# Minibinder side chains at a helical site on ArsR

Target, the bacterial regulatory protein ArsR: MARQLVHPDLRNVSIAQVLSALGDPARLRIMTVLGDGEEHPRGDFDIGVGPSTLSHHMKTLREAGLTQHRLEGTRCFVSLRKDAMRRFPELLESVLEAFTAEVSGVLRTTPR

Starting minibinder, 73 residues: MSFAASRRLTPRERRAVRRYQRKIARAIRRAFRRDGEPITRAEVRDLVLHLFVALSGGAEPEEYAELLDEVLQ

The site on ArsR combined a nonpolar surface, including I15, L19, L22, L91, V95, A98 and F99, with charged residues such as R87, E90 and E97. The starting binder met it mainly through helices 1 and 2. All structures and binding changes here were predicted by computation, not observed in an experiment.

Each variant was built from the best design so far, called the working design, and compared with it. Swaps always refer to binder residues.

## The contact faces of helices 1 and 2

In terms of predicted binding, Y20N was neither a gain nor a loss against the starting design. On helix 1, the tyrosine had rested against target E97 and A98, and the smaller asparagine retained only A98. Binder E13 picked up target L107, while binder R7 lost target T109. The ring seemed dispensable here, but the swap was not kept.

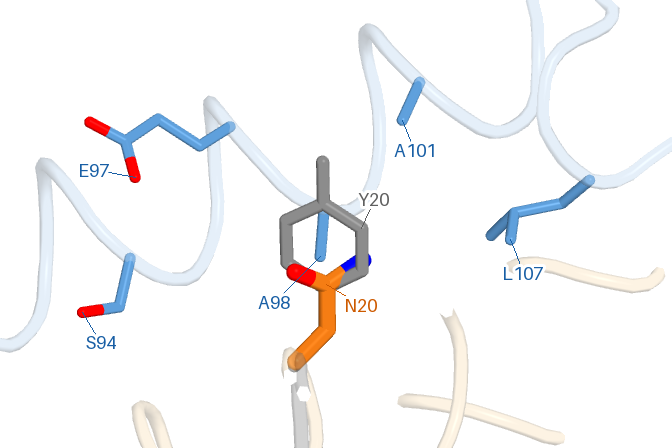
Y20N beside target E97 and A98, with the old side chain in gray, the new one in orange and target residues in blue. In every panel, a dashed line is a polar contact in that particular model; the description keeps to bonds found in a majority of the models.

Taken on its own, A54M appeared binding-neutral in the model and was set aside. The helix 2 alanine lay against G23 and D24 in a target loop, whereas methionine met only G23. Binder R7, L51 and L55 also lost target T109, L22 and L28, respectively. The longer side chain seemed tolerated, though it found no new partner.

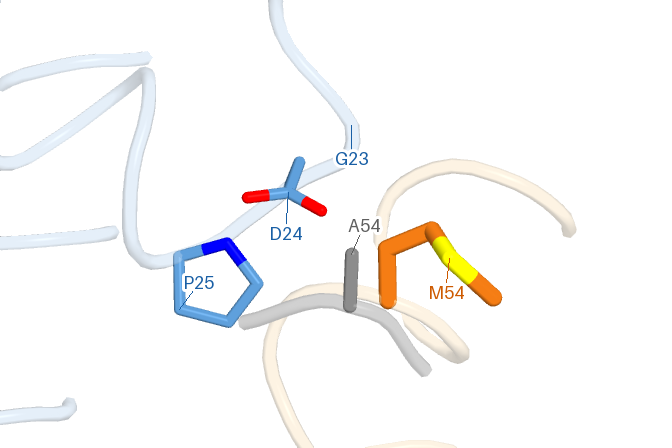
A54M next to target G23, D24 and P25.

The paired I24E and F52Y swaps seemed to hurt predicted binding badly and were dropped. Binder I24 had nestled against target S94 and V95, and binder F52 against target L107. The variant could not be placed reliably, so its contacts were unknown. Burying a charge near valine would plausibly be costly, but this variant did not separate the two swaps.

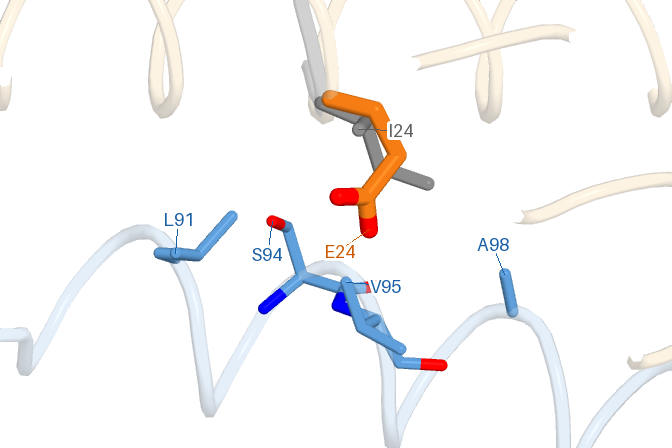
I24E near target L91, S94, V95 and A98, with the variant laid onto the earlier design's pose.

The binder with A27Y was predicted to underperform the working design and was not kept. Alanine had fitted against target E90 and L91, and the model gave no dependable arrangement for the tyrosine variant. A large ring probably lacked room where the two helices approached closely.

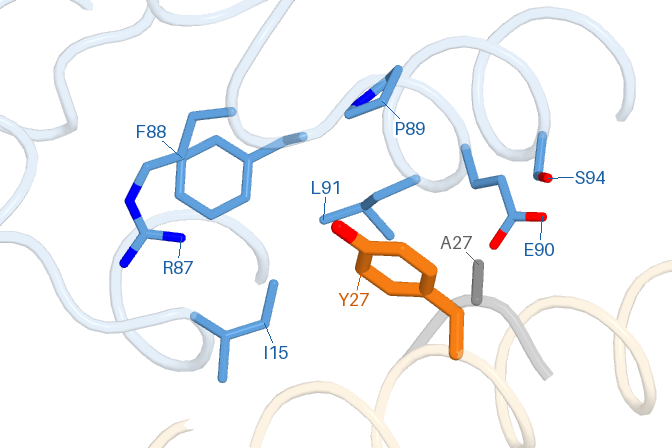
A27Y among target R87, E90, L91 and S94.

For computed binding, I24T was a step backward, so isoleucine stayed. Threonine only grazed target S94 and gave up target V95. Binder R34 also ceased to lie near the like charge of target R87, but any relief was evidently insufficient. The shorter, more polar side chain likely covered this patch less well.

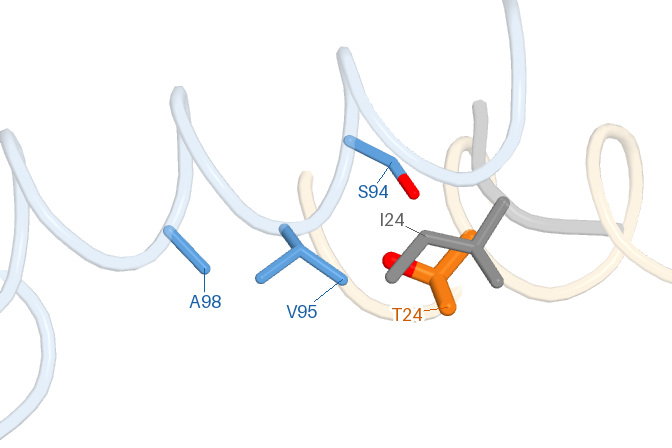
I24T facing target S94, V95 and A98.

By itself, L47Q appeared to favor predicted binding strongly, and this variant became the working design. Both leucine and glutamine at this helix 2 position leaned on target L19. Elsewhere, binder D35 gained target I15 and binder R7 lost target T109. Glutamine can pack through its methylene groups while leaving its amide in water, but the contacts did not explain so large a gain.

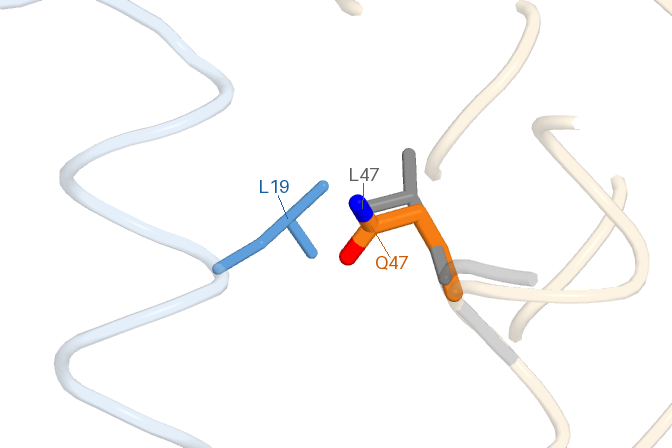
L47Q beside target L19.

Together, Y20W and L51F seemed to do serious harm to modelled binding, and neither was retained. In the working design, binder Y20 spanned target E97, A98, A101 and L107; tryptophan held only the alanines. At binder position 51, leucine had met target L22, and phenylalanine added L19, G23 and V95. The binder shifted, bringing its K23 to target S94 and its F32 to target L19 while its A54 left target G23. The added bulk may have forced a poorer fit, though neither swap could be blamed individually.

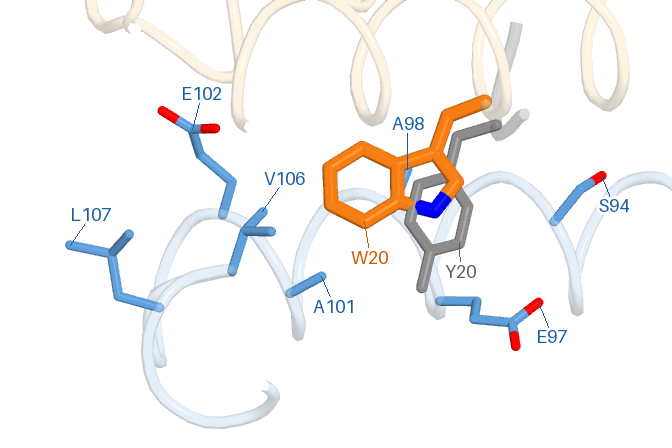
Y20W near target E97, A98, A101 and L107.

## The rim and the neighboring nonpolar surface

The binder with F52Y alone matched the working design in the prediction and was not adopted. On helix 2, phenylalanine had only brushed target L107, whereas tyrosine settled against target E102. The pose moved, and binder Y64 formed a hydrogen bond to that glutamate. This tolerance pointed to I24E as the likelier problem in the earlier pair, although the background now included L47Q.

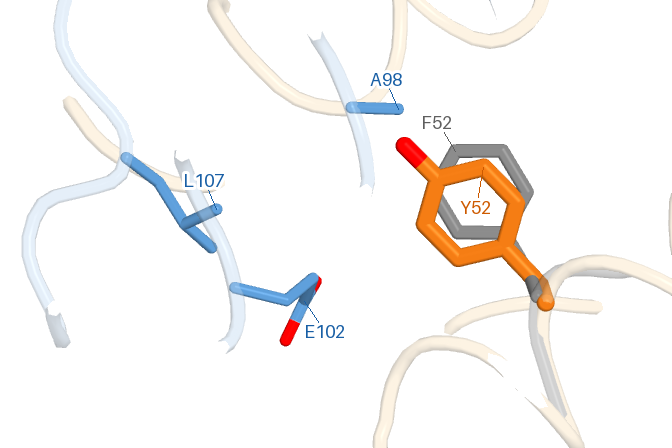
F52Y beside target A98, E102 and L107.

E37S brought neither gain nor loss in expected binding, and glutamate remained. Neither side chain made a lasting contact with ArsR from this binder loop, which probably explained why removing the charge mattered so little.

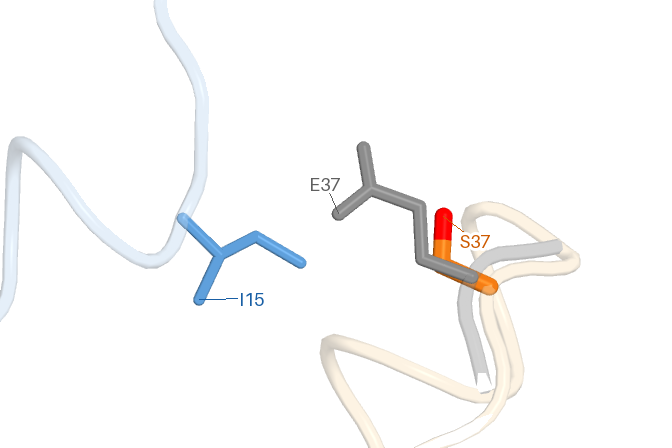
E37S shown with target I15.

As a single swap, I28T appeared to disfavor computed binding and was discarded. The helix 1 isoleucine had pressed against target L19, while threonine made only glancing contact with target L19 and L91. As at binder position 24, threonine preserved the branched shape but apparently offered too little nonpolar surface.

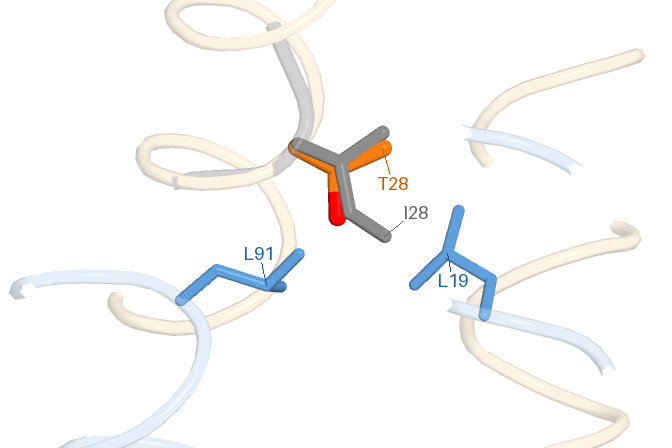
I28T facing target L19 and L91.

The Y64W swap seemed to do nothing for predicted binding and was left out. From helix 3, tyrosine had skimmed target E102 and R108, and tryptophan touched target T109 just as lightly. Binder L9 also came against T109. The larger ring appeared to trade one marginal contact area for another.

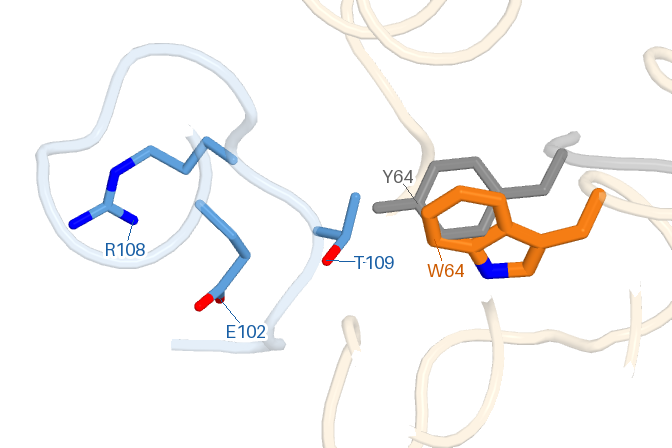
Y64W near target E102, R108 and T109.

The binder with L55I was predicted to outbind the working design and replaced it. Both side chains at this helix 2 position sat against target A98 and F99, but isoleucine exchanged target L28 for E102. Because the two are equal in size and similarly nonpolar, the benefit probably came from shape, with branching nearer the backbone suiting this surface.

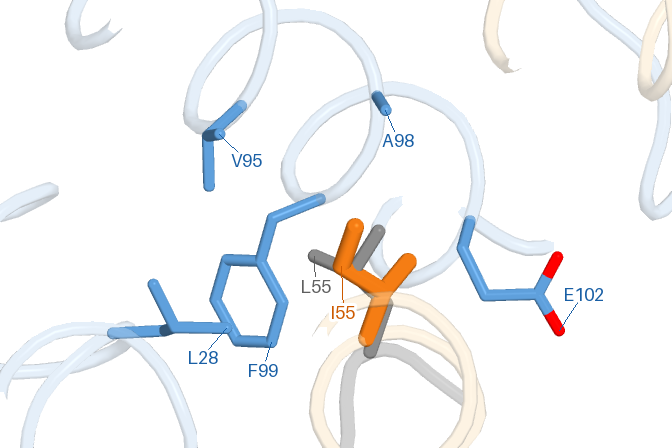
L55I among target L28, A98, F99 and E102.

## The charged edges of the site

In modelled binding, L9F with F52Y was an improvement, and both swaps entered the working design. Binder loop position 9 only brushed target R108 before and after. Binder F52 had no stable partner at this stage, and tyrosine lightly touched target A98 and E102.

The firmer additions lay elsewhere: a salt bridge from binder E13 to target R108, contact between binder A54 and target P25, and a hydrogen bond from binder Y64 to target E102. The benefit may therefore have been indirect. F52Y had been neutral before L55I, and L9F was not tested alone, so neither could take sole credit.

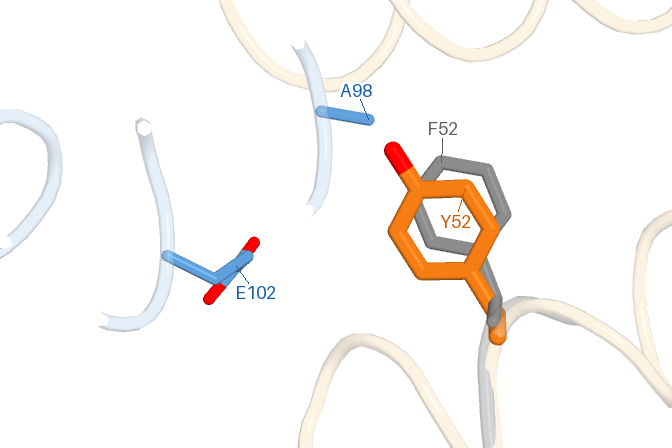
F52Y next to target A98 and E102.

Taken together, E13F and R34K appeared binding-neutral in the model and were not carried forward. Early in helix 1, phenylalanine gave up the salt bridge to target R108 and lay against target L107, as did binder A16. At the other end, arginine had hydrogen-bonded to the backbone of target R87 despite their like charges, and lysine made only faint contact there. New nonpolar contacts may have offset the lost polar ones.

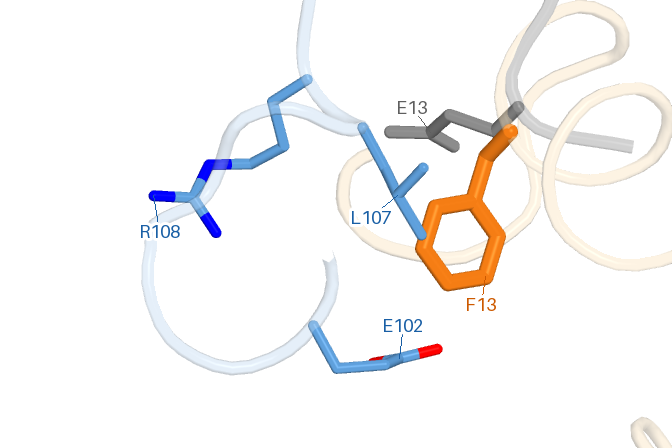
E13F near target E102, L107 and R108.

The D35G swap seemed to leave computed binding unchanged, so aspartate stayed. It had touched target I15 and formed a salt bridge with target R87. Glycine did neither, and binder R34 lost its hydrogen bond to the target backbone as well. Exposed polar interactions compete with water, which may be why these losses cost so little.

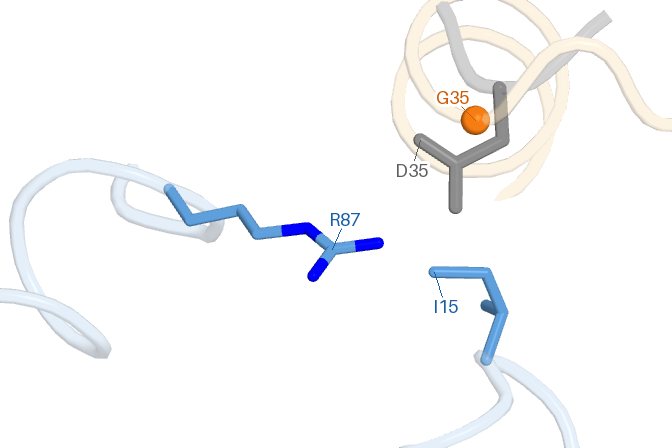
D35G beside target I15 and R87.

The binder with Y20A was predicted to match the working design, which was kept. Tyrosine's spread across target E97, A98, A101 and L107 shrank to a light touch on A98, and binder E13 lost its packing and salt bridge with target R108. As with Y20N, the ring seemed to contribute less than its footprint suggested.

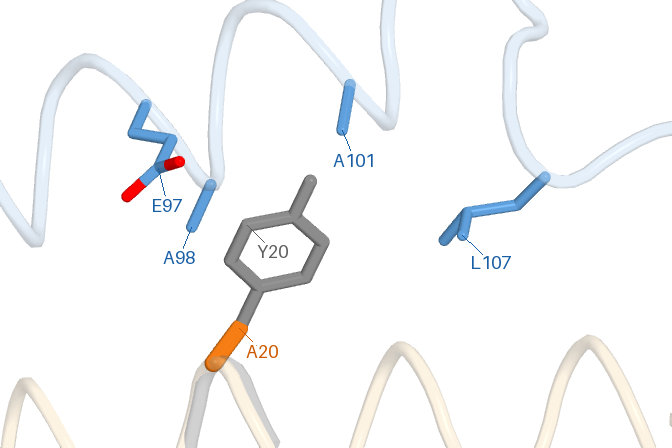
Y20A facing target E97, A98, A101 and L107.

## The interface as a whole

The best design overall carried L9F, L47Q, F52Y and L55I. It was predicted to bind far better than the start, and its interface was modelled with confidence.

Final sequence: MSFAASRRFTPRERRAVRRYQRKIARAIRRAFRRDGEPITRAEVRDQVLHLYVAISGGAEPEEYAELLDEVLQ

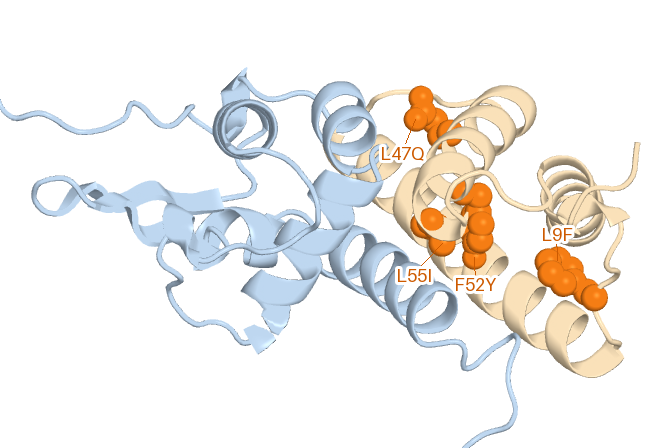
The final complex, with the target in pale blue, the binder in pale orange and side chains that differ from the start as orange spheres.

On binder helix 1, the predictions favored nonpolar side chains at I24, against target S94 and V95, and at I28, against target L19. They also favored a small residue at binder position 27, opposite target E90 and L91. On helix 2, they preferred glutamine at 47, the largest single gain, and isoleucine at 55, over target A98 and F99. Binder F9 and Y52 were favored as a pair.

Binder A31 and F32 covered target I15, and binder K23 and R30 formed salt bridges with target E97 and E90, but none of these was varied. The model tolerated smaller residues at binder positions 20, 35 and 37, larger ones at 54 and 64, and the paired swaps at 13 and 34, all without benefit.

The predictions argued against threonine at binder positions 24 and 28, probably against a charge at 24, against a bulky ring at 27, and against enlarging 20 and 51 together. Overall, they favored a closely fitted nonpolar center and allowed more freedom at the charged edges.